# Side-chain replacements in a minibinder for a ChrR-like cupin

The target is a ChrR-like cupin domain-containing protein from Thermoactinomycetaceae.

Target sequence: MNKPYVIRHSERDHIPMGHGVKISYLRKCADDYSILLQMDAQGQFPVHHDIGGKEIFVIDGEITVGKEKLNRGDYYYLPLGTNSPVTTSTGCTLLISSMKSM

Starting binder sequence: NKYVDQLKEKIKDVKNPFERLYKMIGHLLDVAADLFKNGTDEEFDREMAELYIGLKKKYGNKSPEMKEYFDAFSTKKFVKLMRRFVRRVNN

Predicted starting complex, target first:
């Protein structure tokens, strides 16, 4: 049984992914997760296959996903079976959530 | 090691090195959650350490992404981070 919990900003663990990208898992149960993704300026998160659709929320900076430019506060939904690289010119912080089933 | 074999199966058709690393990290977290729920602290430490060492040996030099990951964490630091994560999320 899951309980509410807090992850303080200062307590986050950063996992390097290469290419100026690092991630922190906030929630993880198999393919059901939430991660905080940080990219350096001029960074790129490559196209990859994942289970389920993804929600992207821009906490800070700006990104390009496919043909869309997103700024702080913007939300993007990636349906199951779609793949778009995410790039940033300025650097960014994103919340990315994946839900196995809706 | 069964956990290494499980990852091998999960990524057997994955060509993108970034995606391979991403799936490996997810797998490591899934194994940590299982060991936390179903094992002792000693089993957690031993099995997670053995898994990390095995994966570093098998994949550590297969791409720049993998090399950077395994260079970032000693085995001891890795196990500590996995334990902290699973204790915090209580899954």
């Amino acid at each position: 049984m899951n309980k509410p919990y807090v992850i303080r900003h200062s307590e986050r663990d950063h996992i390097p992914m290469g290419h100026g990208v690092k991630i922190s898992y906030l929630r993880k149960c198999a393919d059901d997760y939430s991660i905080l993704l940080q990219m350096d300026a001029q960074g790129q998160f490559p196209v990859h296959h994942d289970i389920g659709g993804k929600e992207i929320f821009v906490i800070d900076g700006e990104i390009t996903v496919g043909k869309e430019k997103l700024n702080r506060g913007d939300y993007y939904y990636l349906p199951l079976g779609t793949n778009s690289p995410v790039t940033t010119s300025t650097g960014c912080t994103l919340l990315i959530s994946s839900m196995k089933s809706m | 090691n069964k956990y290494v074999d499980q990852l091998k199966e999960k990524i057997k058709d994955v060509k993108n090195p970034f995606e391979r690393l991403y799936k490996m990290i997810g797998h490591l977290l899934d194994v940590a959650a299982d060991l936390f729920k179903n094992g002792t602290d000693e089993e957690f430490d031993r099995e997670m350490a053995e898994l990390y060492i095995g994966l570093k040996k098998k994949y550590g030099n297969k791409s720049p992404e993998m090399k950077e990951y395994f260079d970032a964490f000693s085995t001891k630091k890795f196990v500590k981070l996995m334990r902290r994560f699973v204790r915090r999320v209580n899954n």

Every structure and outcome here is a computed prediction, and none comes from measurement.

## 1. K23->V

Replacing K23 in the binder's second helix with valine leaves predicted binding about the same. The lysine only grazes target H49, and valine makes no lasting contact, so there seems little to lose. The starting design remains the incumbent, the best design so far.

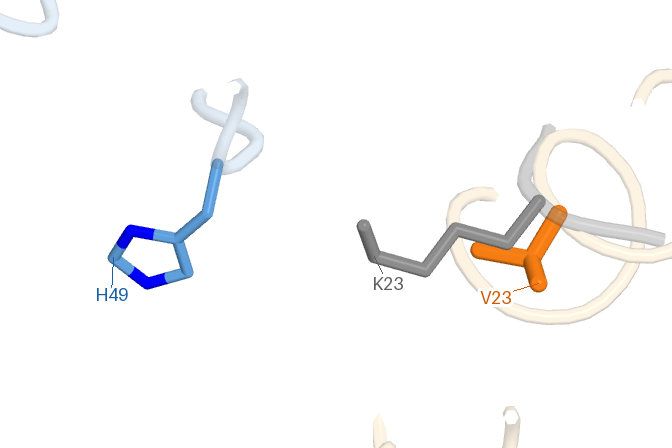
K23->V beside target H49, with the old side chain in gray, the new one in orange and the target in blue. Each close-up shows one of several predicted models, with close polar atoms joined by dashes; the description keeps to bonds found in a majority of the models.

## 2. L29->S

L29->S, also in helix 2, is predicted to diminish binding. Leucine rests against target Y25 and K28, whereas the small, polar serine reaches only K28. Nearby contacts loosen too, including that of binder I25 with target I15. Lost nonpolar packing is the likely cost, and L29 stays.

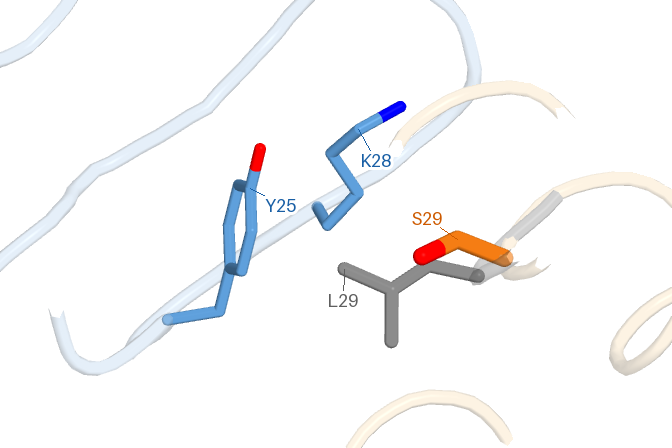
L29->S with target Y25 and K28.

## 3. F85->R

In helix 5, F85->R diminishes predicted binding. Phenylalanine lies against target Y25 and K28. Arginine keeps the Y25 contact and hydrogen-bonds to its backbone, but loses K28. A positive charge may be unwelcome so near that lysine, and the variant is dropped.

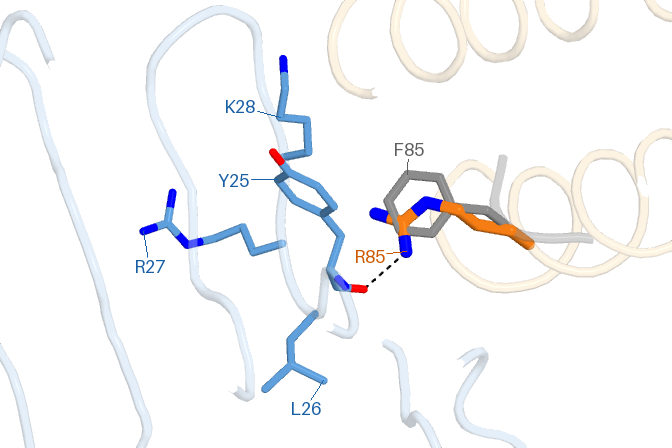
F85->R alongside target Y25, L26, R27 and K28.

## 4. E19->Y

The helix 2 variant E19->Y is predicted to bind about as well as the incumbent. Glutamate touches target H49, while tyrosine leans on target H48 and hydrogen-bonds to D50. The exchange appears even, so E19 is retained.

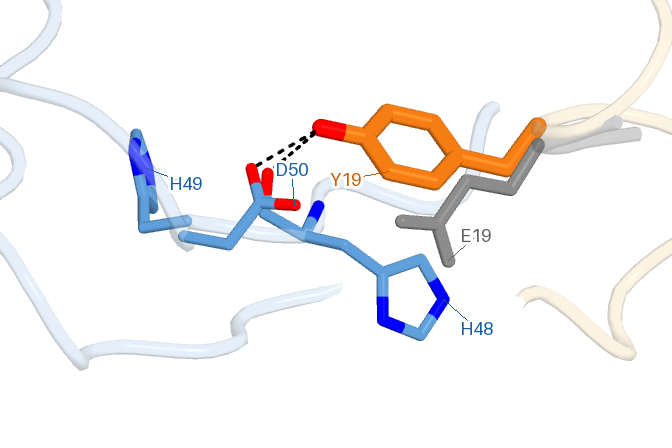
E19->Y near target H48, H49 and D50.

## 5. F18->K

Predicted binding diminishes with F18->K, near the start of helix 2. Phenylalanine nestles among target M17, H19, V21 and P46, of which lysine keeps only P46. Hydrogen bonds from other binder residues to target H19, A30 and Y33 also disappear. This largely nonpolar patch probably suits a charged side chain poorly, and the incumbent stands.

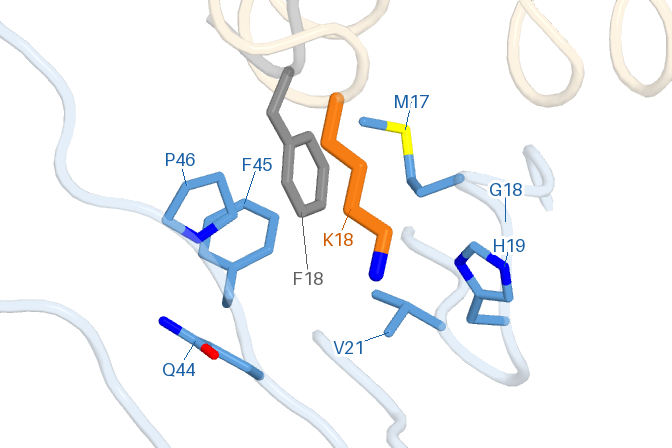
F18->K amid target residues including M17, H19, V21 and P46.

## 6. E65->R

E65->R, in helix 4, has no appreciable effect on predicted binding. Both side chains touch target H19 and hydrogen-bond to it. Arginine adds a bond to the backbone of target M17, perhaps offset by losses elsewhere, such as binder Y22 parting from target I23. The sign of the charge seems unimportant here, and E65 stays.

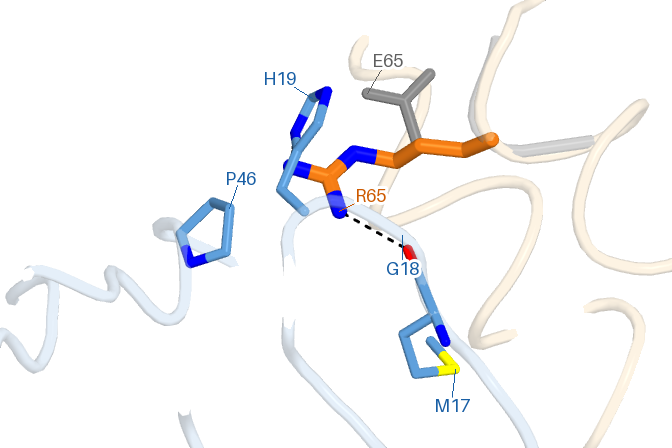
E65->R with target M17, G18, H19 and P46.

## 7. F18->M

F18->M is predicted to boost binding. Methionine preserves the ring's contacts with target M17, H19, V21 and P46 and also reaches F45. Binder Y22 now meets target F45 as well, although binder R88 loses its salt bridge to target D13. A flexible nonpolar chain may follow this surface better than a rigid ring does. This variant becomes the incumbent.

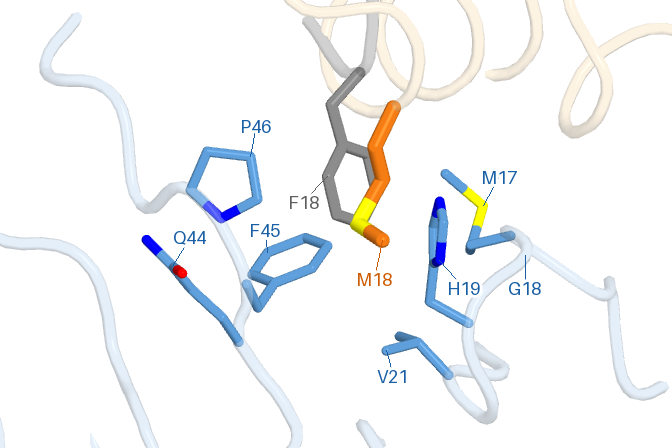
F18->M among target residues including M17, H19, V21, F45 and P46.

## 8. M18->V

At the same position, M18->V is expected to diminish binding. Valine holds on to target M17 and P46 but gives up H19, V21 and F45. Nonpolar character alone is apparently insufficient when the side chain is too short to span the patch. M18 is kept.

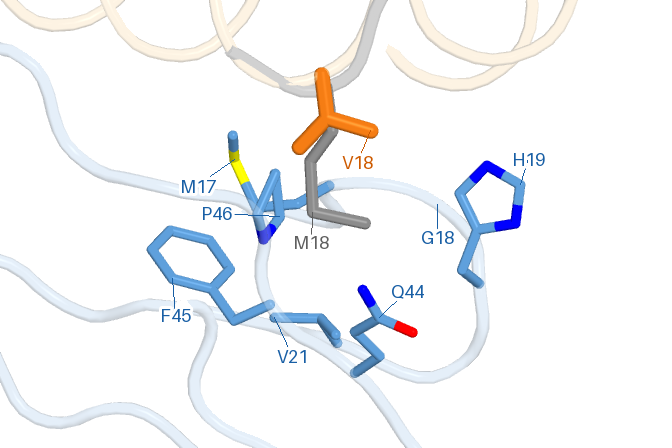
M18->V facing target residues including M17, H19, V21, F45 and P46.

## 9. D30->W

The helix 2 replacement D30->W diminishes computed binding. Aspartate forms a salt bridge with target K28 and a hydrogen bond to the backbone of target A30. Tryptophan, despite its size, finds no stable partner, and the hydrogen bond from binder Y22 to target Y33 also goes. Losing these polar links plausibly explains the result, and D30 remains.

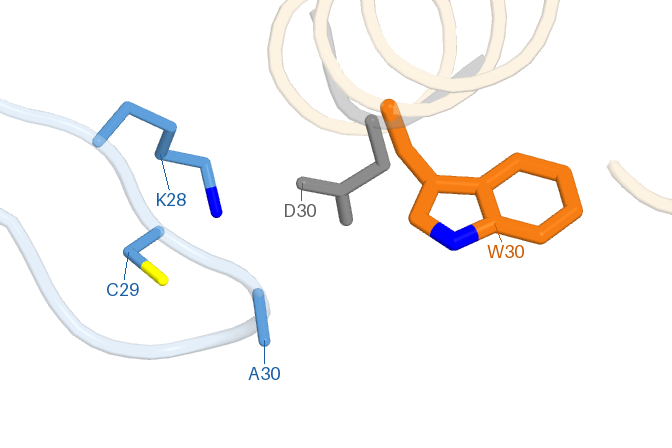
D30->W next to target K28, C29 and A30.

## 10. L29->M

With L29->M, predicted binding is essentially unchanged. Methionine covers target Y25 and K28 just as leucine does, which suggests that a nonpolar chain of similar size can do the same job. The incumbent keeps its leucine.

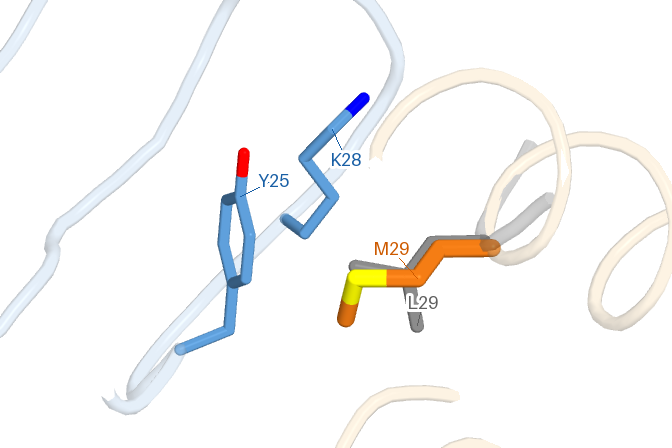
L29->M against target Y25 and K28.

## 11. Y22->F

Y22->F removes a hydroxyl from helix 2 and is predicted to boost binding. Tyrosine contacts target M17, I23 and F45 and hydrogen-bonds to Y33. Phenylalanine gives up that bond and F45, but lies against target M17, I23, Y25, Y33, I35 and H48. Binder E19 and K23 also gain hydrogen bonds to target H49.

Burying a hydroxyl means stripping water from it, and a hydrogen bond does not always repay that cost. The plain ring may therefore settle more easily into this mostly hydrophobic site. F22 joins M18 in the incumbent.

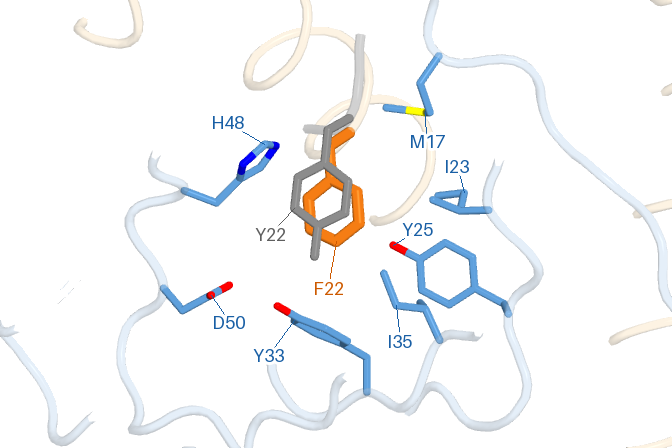
Y22->F with target residues including M17, I23, Y25, Y33, I35 and H48.

## 12. R88->P

Near the end of helix 5, R88->P makes little difference to modelled binding. In the incumbent, arginine rests on target Y5 and I7, while proline merely brushes Y5. Those contacts may be worth little, and proline's tendency to break helices may matter less so close to the chain's end. The replacement is not adopted.

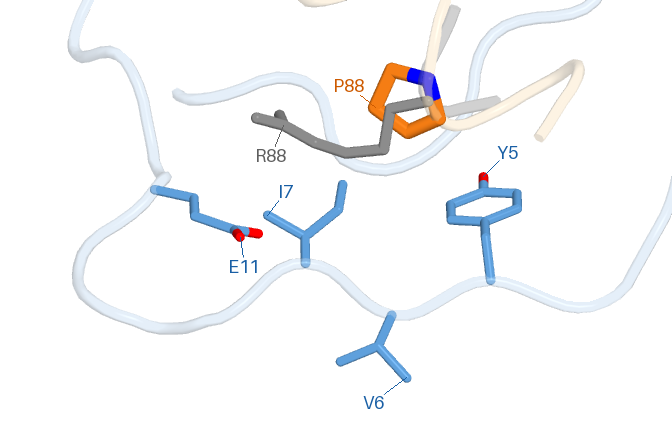
R88->P near target Y5, V6, I7 and E11.

## 13. F85->I

A boost in predicted binding follows from F85->I. The incumbent's phenylalanine presses against target Y25, L26 and K28, yet isoleucine only skims target D13, I15 and Y25, so its own contacts do not explain the gain.

Nearby, binder R84 now packs against target D13, and binder R88 recovers its salt bridge to D13 and its hydrogen bond to the backbone of target E11. Binder V89 loses touch with target Y5. Possibly a smaller nonpolar residue lets helix 5 seat its arginines better. I85 is carried forward with M18 and F22.

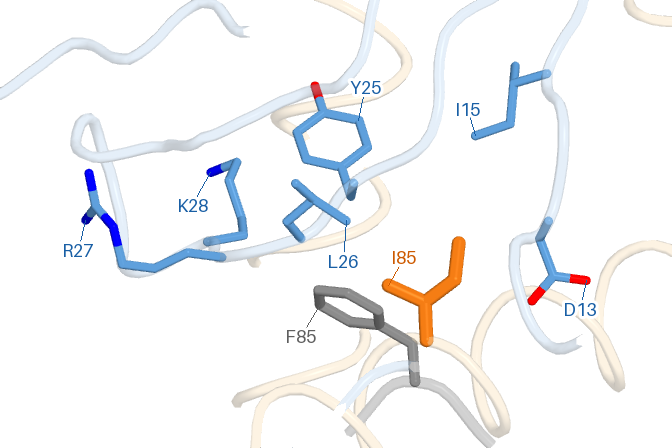
F85->I beside target D13, I15, Y25, L26, R27 and K28.

## 14. E19->L

Predicted binding holds steady with E19->L. Glutamate now touches target H48 and hydrogen-bonds to the side chain and backbone of H49. Leucine instead sits against target P46 and H48, and binder K23 loses its own bond to H49. Nonpolar contact may make up for the missing bonds. The incumbent is unchanged.

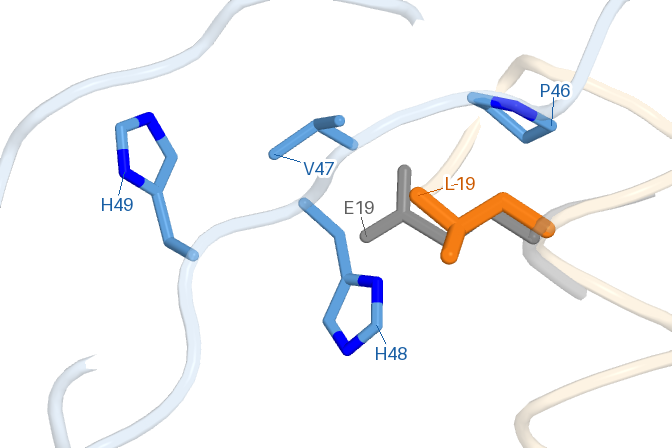
E19->L alongside target P46, V47, H48 and H49.

## 15. I25->Y

In the binder's helix 2, I25->Y is predicted to diminish binding. Isoleucine fits against target I15, M17 and Y25. The new tyrosine retains I15 and M17 and hydrogen-bonds to the backbone of target P16, but loses target Y25. A compact branched chain seems to fit this space better than a long ring, so I25 stays.

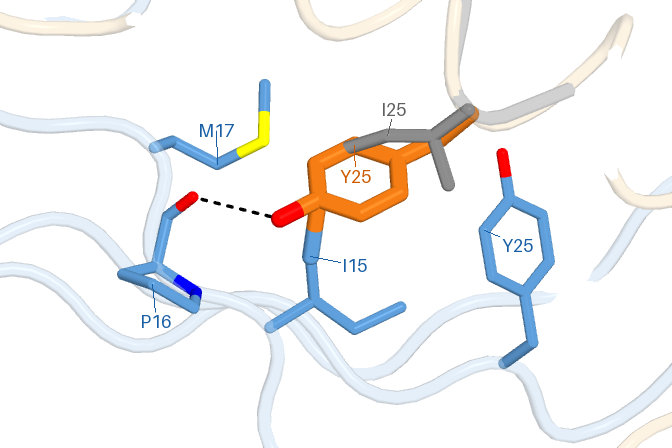
Binder I25->Y with target I15, P16, M17 and Y25.

## 16. L29->Q

The L29->Q variant shows diminished predicted binding. Glutamine touches target Y25 and K28 as leucine does, though binder K23 loses its hydrogen bond to target H49. A polar amide is probably a poorer match for a tyrosine ring and the hydrocarbon stem of a lysine. The variant is set aside.

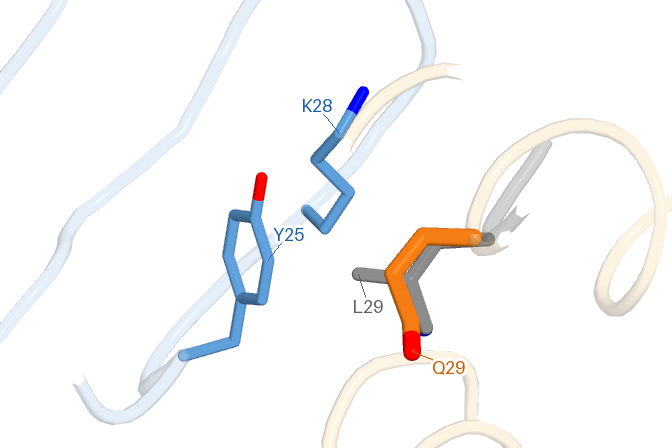
L29->Q next to target Y25 and K28.

## 17. L29->F

L29->F is expected to diminish binding. Phenylalanine keeps leucine's contacts with target Y25 and K28 and adds I15, while binder R84 stops packing against target D13. The contacts offer no clear explanation, although the bulkier ring might shift the neighbouring helix. L29 is retained.

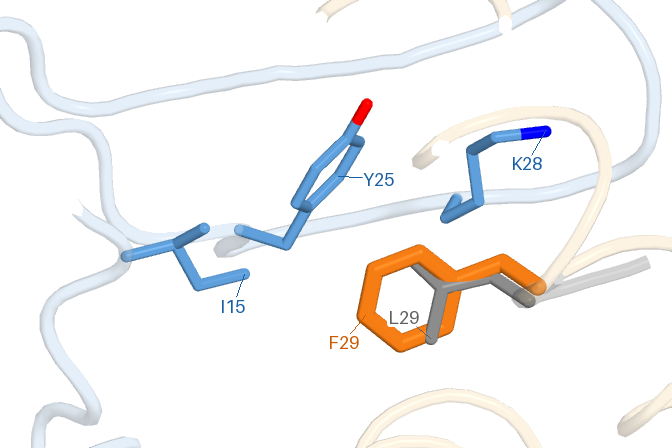
L29->F with target I15, Y25 and K28.

## The resulting design

The best design combines F18->M, Y22->F and F85->I. It is predicted to bind far better than the starting design, and its interface is modelled with confidence.

Final binder sequence: NKYVDQLKEKIKDVKNPMERLFKMIGHLLDVAADLFKNGTDEEFDREMAELYIGLKKKYGNKSPEMKEYFDAFSTKKFVKLMRRIVRRVNN

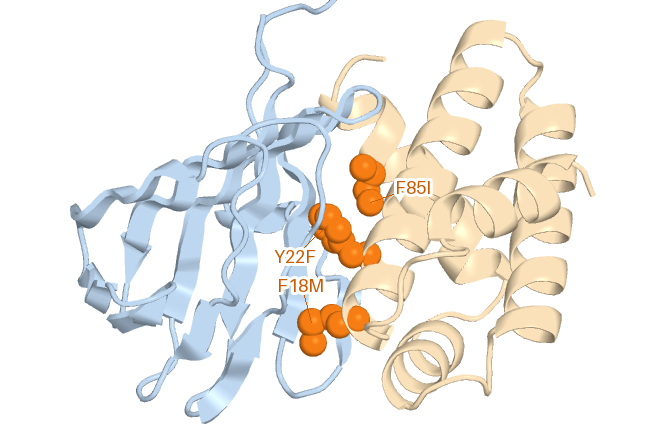
The whole final complex, with the target in pale blue, the binder in pale orange and the side chains that differ from the start as orange spheres.

## What this target wants from a binder

The predictions favor a nonpolar face on binder helix 2, with each side chain sized to its site. Position 18 does best with a long, flexible methionine spanning target M17, H19, V21, F45 and P46. Position 22 prefers phenylalanine to tyrosine against target I23, Y33 and I35. Isoleucine suits position 25, while leucine or methionine suits position 29, over target Y25 and K28.

Around this face, the favored design pairs binder D30 with target K28, and binder R84 and R88 with target D13. R88 was dispensable when it lacked that salt bridge, so its importance is uncertain. At binder position 85, isoleucine is preferred even though it makes less direct contact than phenylalanine. Positions 19, 23 and 65 tolerate the replacements tried.

The predictions disfavor a positive charge at binder position 18 or 85, a short chain at 18, a polar one at 29, and bulky rings in place of I25, L29 or D30. An added hydrogen bond or contact does not by itself boost predicted binding, so each is best weighed against what the rest of the interface gives up.